The bacterial ribosomal silencing factor RsfS presents a binder with a mixed chemical problem. Aromatic and aliphatic side chains lie beside acidic ones, across helices, strands and loops, so a partner has to cover greasy surface without stranding charged groups away from water.

Target sequence: MDSRELALKLARLIEEKKGEELVIIDVRGRASYTDFILICSARSARHVQGLAEFIESEAAREGIHPLSVEGLTQGHWVVMDYEDAVVHIFYEPVRKVYDLEGLWSEAPRLEIEEGKA

Starting minibinder, 69 residues: SREEEIRMLKDAIDKLKKIKNNKDAEKLRKFLENILKIAENGVDGGPVYLVKKILNSPEYKELVEKGKQ

All structures and binding outcomes here are computed predictions, with no measurements behind them. Each variant is built on the best design so far, called the baseline, and compared with it. Substitutions are always in the binder.

## Variant 1

I38, in the binder's second helix, rests against target V97 and Y98. What does I38->W do?

Result: Predicted affinity is essentially unchanged, and the baseline stays. The tryptophan keeps only the Y98 contact, while binder K27 loses its salt bridge to target E106 and binder N34 its hydrogen bond to the Y98 backbone. Extra bulk appears to buy nothing.

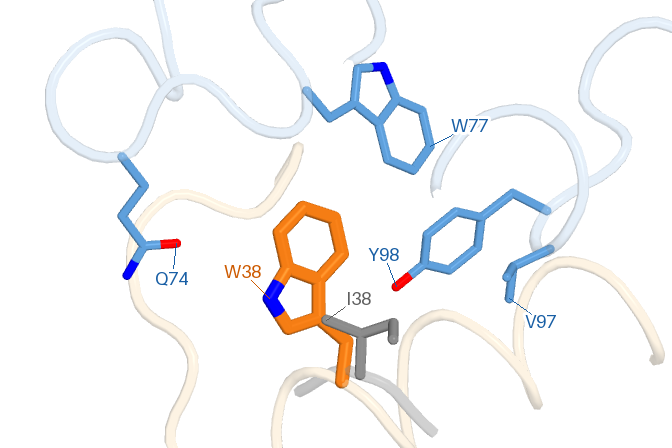
I38->W near target Q74, W77, V97 and Y98, with the old side chain gray, the new one orange and target residues blue. Here and below, any dashes link polar atoms that lie close in one sampled model; a bond that most other predictions lack is treated as absent in the text.

## Variant 2

Binder V48, in the third helix, hydrogen-bonds through its backbone to target E70. How does V48->R fare?

Result: The model finds binding about as likely as before, so valine stays. Arginine keeps the backbone bond but forms no salt bridge with E70, which may be why its charge brings no benefit.

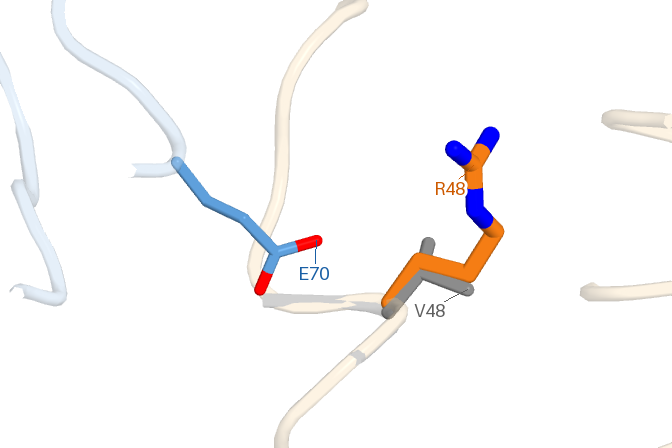
V48->R beside target E70.

## Variant 3

In the second helix, F31 lies against target W77, L100 and L103, while N34 touches target Y98 and hydrogen-bonds to the backbone of V97 and Y98. What follows from F31->Y + N34->I?

Result: Predicted affinity falls sharply, and the pair is dropped. No reliable bound structure emerges, so contacts cannot explain the loss. Burying a hydroxyl and removing a hydrogen-bonding amide could each be costly, but their effects cannot be separated.

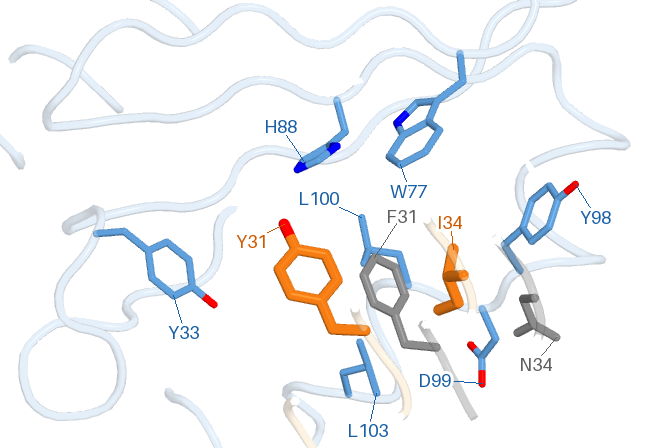
F31->Y + N34->I with target residues including W77, Y98, L100 and L103.

## Variant 4

Second-helix I35 contacts target W77 and Y98, and loop residue D44 contacts target Q74. What is the effect of I35->V + D44->P?

Result: This variant is expected to bind about as well as the baseline and is not kept. The shorter valine reaches only Y98, while proline retains Q74 and adds a backbone hydrogen bond to Y98. A small loss and a small gain may cancel.

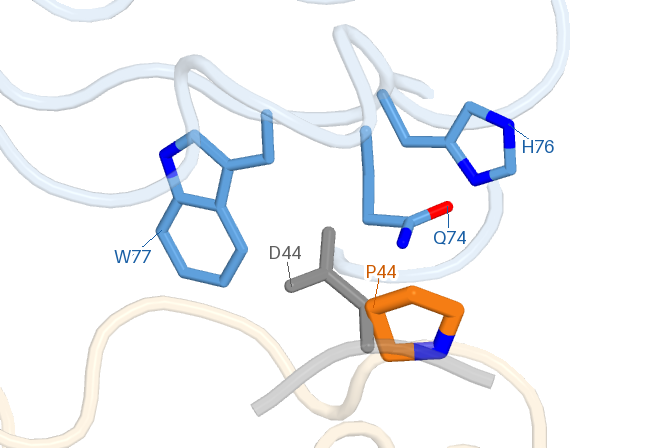
D44->P near target Q74, H76 and W77.

## Variant 5

The binder's loop still has D44 against target Q74. What happens with D44->Y alone?

Result: Predicted affinity holds roughly level, leaving the baseline in place. Tyrosine only grazes target Q74 and Y98, and binder L50 gains contact with target W77. With aspartate, proline and tyrosine all faring similarly, this side chain probably contributes little.

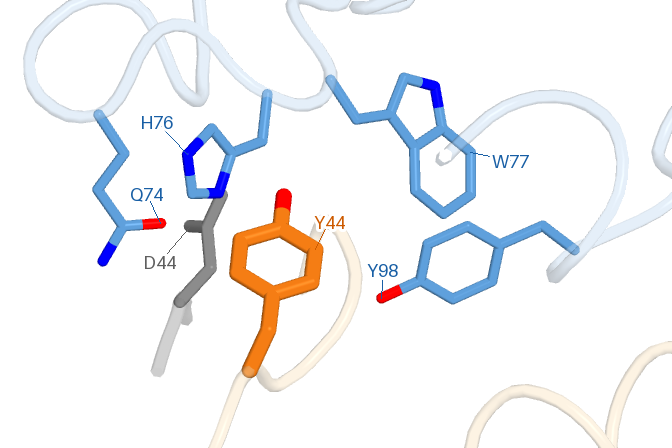
D44->Y with target Q74, H76, W77 and Y98.

## Variant 6

Y49, in the third helix, lies against target S68, E70 and D81, and its backbone hydrogen-bonds to E70. What does Y49->G do?

Result: Predicted affinity rises greatly, and this becomes the baseline. Glycine gives up the side-chain contacts but keeps the backbone bond. Binder L50 now makes its own backbone bond to E70 and trades target Y33 for W77. Farther off, binder D24 comes near the like-charged target E106. Removing the ring plausibly lets the start of the helix approach E70, where exposed backbone NH groups would suit a carboxylate.

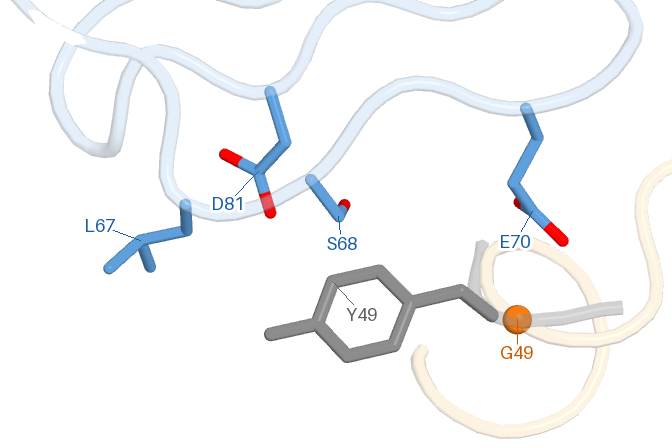
Y49->G among target L67, S68, E70 and D81.

## Variant 7

Second-helix L28 touches target L103. Fourth-helix E59 touches target A31 and hydrogen-bonds to the side chain and backbone of target S32. How does L28->F + E59->D compare?

Result: A much weaker binder is expected, so neither substitution is kept. Both new residues retain their partners, but binder V48 loses its backbone bond to target E70, and binder N34 its contact with target V97. A larger ring or a shorter acid may shift the whole binder, though which is responsible is unresolved.

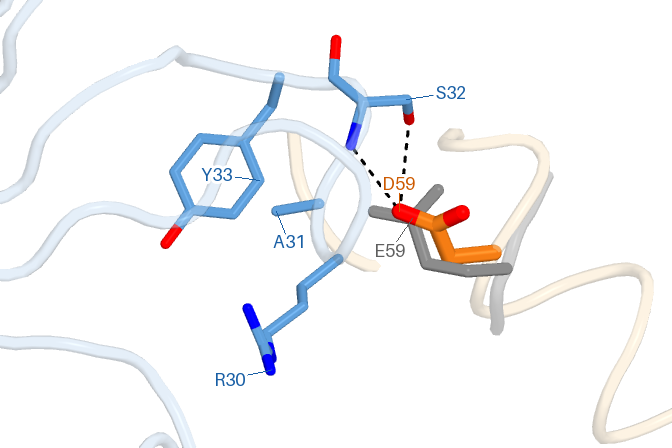
E59->D beside target R30, A31, S32 and Y33.

## Variant 8

P47, in the loop just before the third helix, sits on target W77 and V79. What comes of P47->F?

Result: By the model, this variant is far less likely to bind, and proline stays. Phenylalanine touches only W77, and binder L50 loses its backbone bond to target E70. Proline's compact, rigid ring probably helps position the backbone that follows it.

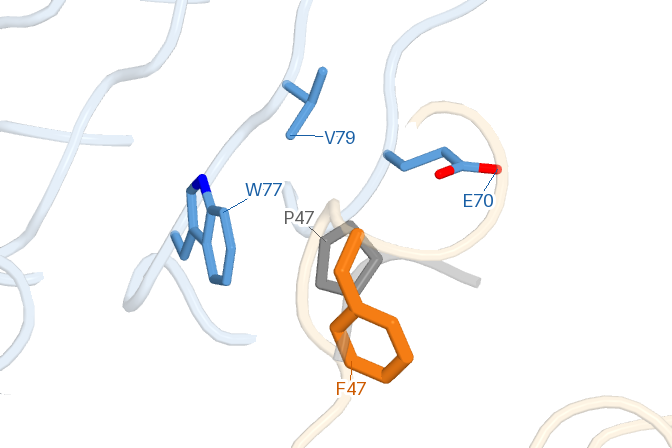
P47->F with target E70, W77 and V79.

## Variant 9

A12, in the first helix, has no consistent contact with the target. What does A12->F change?

Result: Predicted affinity drops steeply, and alanine is retained. The phenylalanine makes no steady contact either, while binder L50 moves from target W77 to Y33. These contacts explain little; the large ring may disturb packing between the binder's own helices.

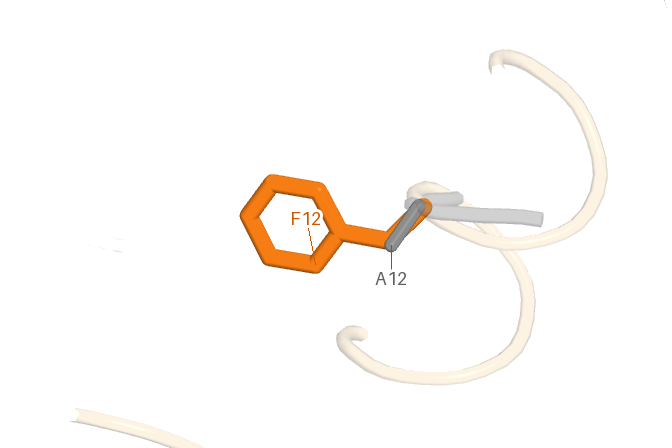
A12->F, with no target residue near enough to draw.

## Variant 10

Binder F31 nestles among target W77, L100 and L103. How does F31->I fare?

Result: The variant is expected to be a weaker binder and is set aside. Isoleucine reaches both leucines but misses W77. Binder L28 loses L103, and binder K27 exchanges its salt bridge to target E106 for contacts with target G102. A flat aromatic ring seems to span this patch better than a shorter, branched chain.

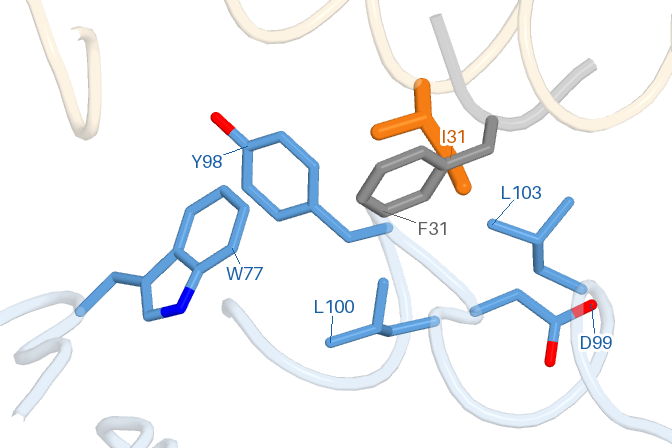
F31->I among target W77, Y98, D99, L100 and L103.

## Variant 11

Binder G49 meets the target only through a backbone hydrogen bond to E70. What is the effect of G49->A?

Result: Binding becomes much less likely in the model, so glycine stays. Alanine keeps that bond, but binder L50 loses its backbone bond to E70 and returns from target W77 to Y33. This resembles the arrangement with tyrosine at position 49, suggesting that even a methyl group obstructs the close approach.

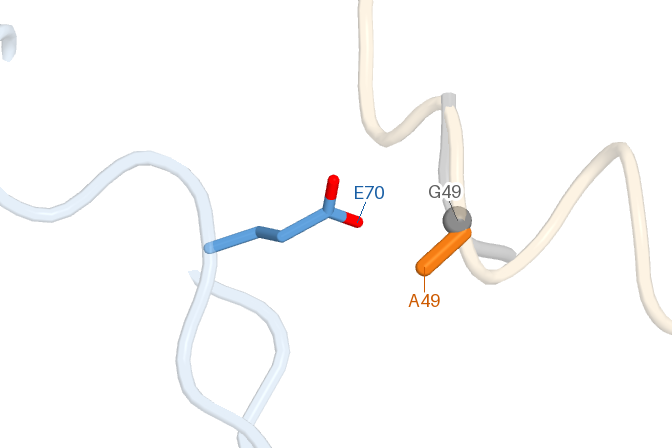
G49->A beside target E70.

## Variant 12

In the third helix, L50 contacts target W77 and H88 and bonds through its backbone to E70. Binder K53 lies on target Y33 and forms a salt bridge with target D81. What follows from L50->F + K53->Y?

Result: Predicted affinity falls, and the baseline stands. Phenylalanine keeps the E70 bond and touches target Y33, W77, V79, H88 and L100. Tyrosine retains Y33 without the salt bridge, and binder I54 loses Y33. The missing charge pair or crowding by the rings may outweigh the wider hydrophobic contact.

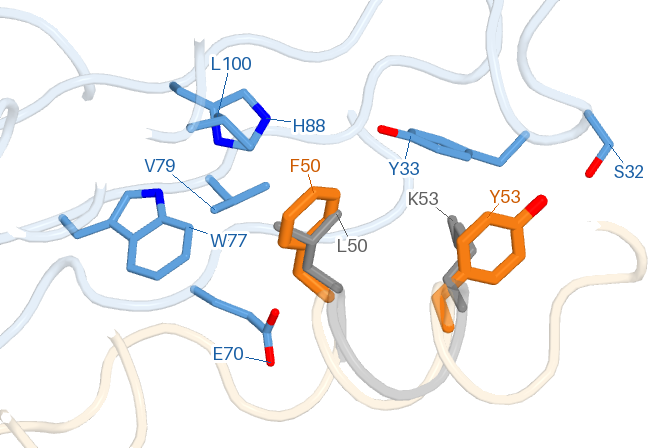
L50->F + K53->Y with target residues including Y33, E70, W77, V79 and H88.

## Variant 13

Binder V48 offers its backbone to target E70, while binder K53 engages target Y33 and D81. What does V48->K + K53->F do?

Result: The model makes this variant far less likely to bind, and it is discarded. Its placement on the target is too uncertain to give contacts. Arginine was tolerated at position 48 on an earlier baseline, so suspicion falls on removing K53's charge, although no variant isolates that change.

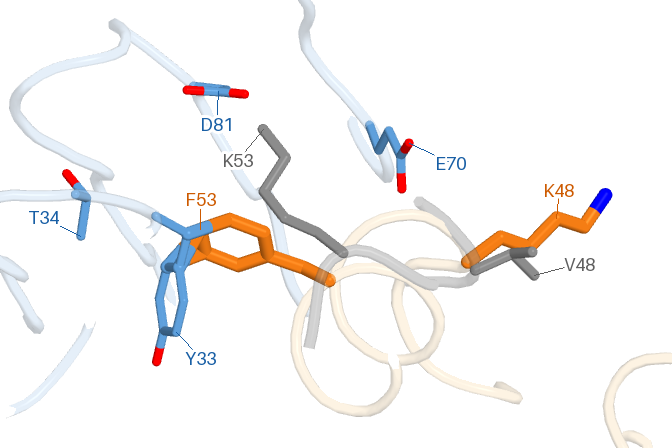
V48->K + K53->F near target Y33, T34, E70 and D81.

## Variant 14

First-helix E5 makes no lasting contact with the target. How does E5->F compare?

Result: A stronger binder is expected, and the substitution joins the baseline. Phenylalanine has no steady target partner either, and the only interface change is that binder N34 loses contact with target V97. The contacts do not explain the gain; an effect on the binder's own fold is possible.

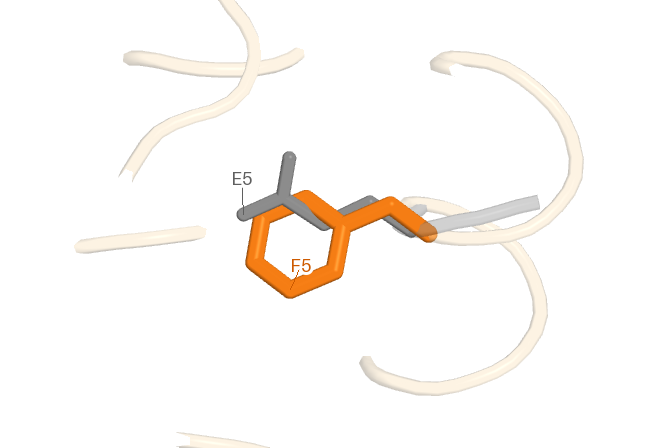
E5->F, with no target residue within drawing range.

## Variant 15

Binder N34 touches target Y98 and hydrogen-bonds to its backbone, and binder I38 covers target V97 and Y98. What happens with N34->Y + I38->K?

Result: There is a large fall in predicted affinity, and both substitutions are dropped. Tyrosine touches V97 and Y98 without the hydrogen bond, and lysine only brushes Y98. The salt bridge from binder K27 to target E106 also disappears, as does binder L28's contact with target L103. Losing the amide, putting charge on a nonpolar patch, or both could be responsible.

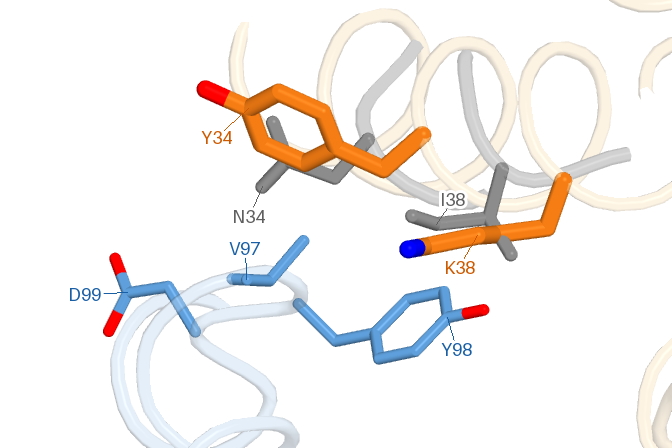
N34->Y + I38->K beside target V97, Y98 and D99.

## Variant 16

I19 and G46 both lie in binder loops, with no regular target contact. What comes of I19->V + G46->L?

Result: Predicted affinity rises, and the pair is carried forward. Valine stays out of the interface, while leucine settles against target Y98. Binder F31 also gains Y98 and binder P47 gains target E70, though binder L50 loses target W77 and H88. Fuller burial of Y98 is a plausible cause, but neither substitution is tested alone.

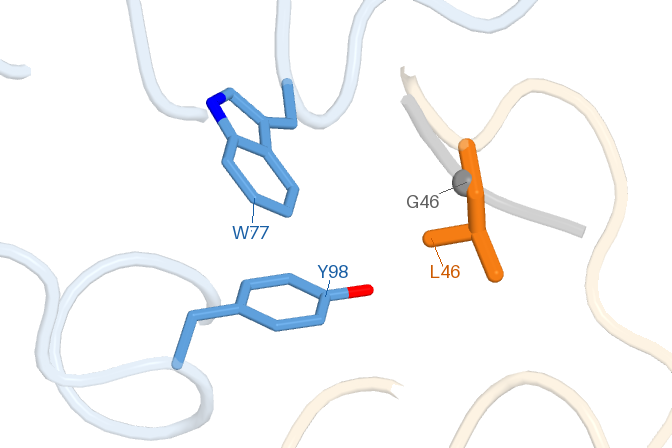
G46->L near target W77 and Y98.

## What this target wants

The best design overall carries E5->F + I19->V + G46->L + Y49->G. It is expected to be a far stronger binder than the start, and its interface is modelled with confidence.

Final sequence: SREEFIRMLKDAIDKLKKVKNNKDAEKLRKFLENILKIAENGVDGLPVGLVKKILNSPEYKELVEKGKQ

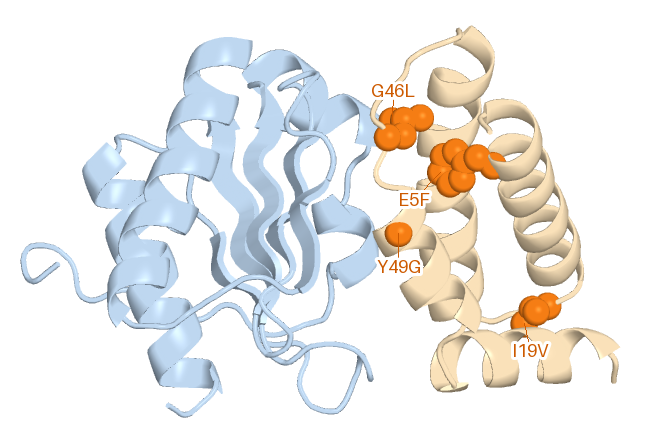
The whole final complex, with the target pale blue, the binder pale orange and side chains that differ from the start as orange spheres.

The predictions favor a hydrophobic face over target W77, V97, Y98, L100 and L103. Phenylalanine at binder position 31 is central, supported by aliphatic side chains at 28, 35 and 38, and possibly leucine at 46. They also favor presenting the backbone of binder residues 48 to 50 to target E70, with proline at 47 and glycine at 49.

Around that core, the preferred designs keep polar partners: binder K27 for target S105 and E106, N34 for the target Y98 backbone, K53 for target D81, and E59 for target S32. None of these is substituted alone, so their individual worth is uncertain.

The predictions argue against a side chain at 49, phenylalanine at 12 or 47, isoleucine at 31 and, more tentatively, trading N34 or K53 for hydrophobic bulk. This site appears to reward a close backbone fit more than a larger spread of side-chain contacts.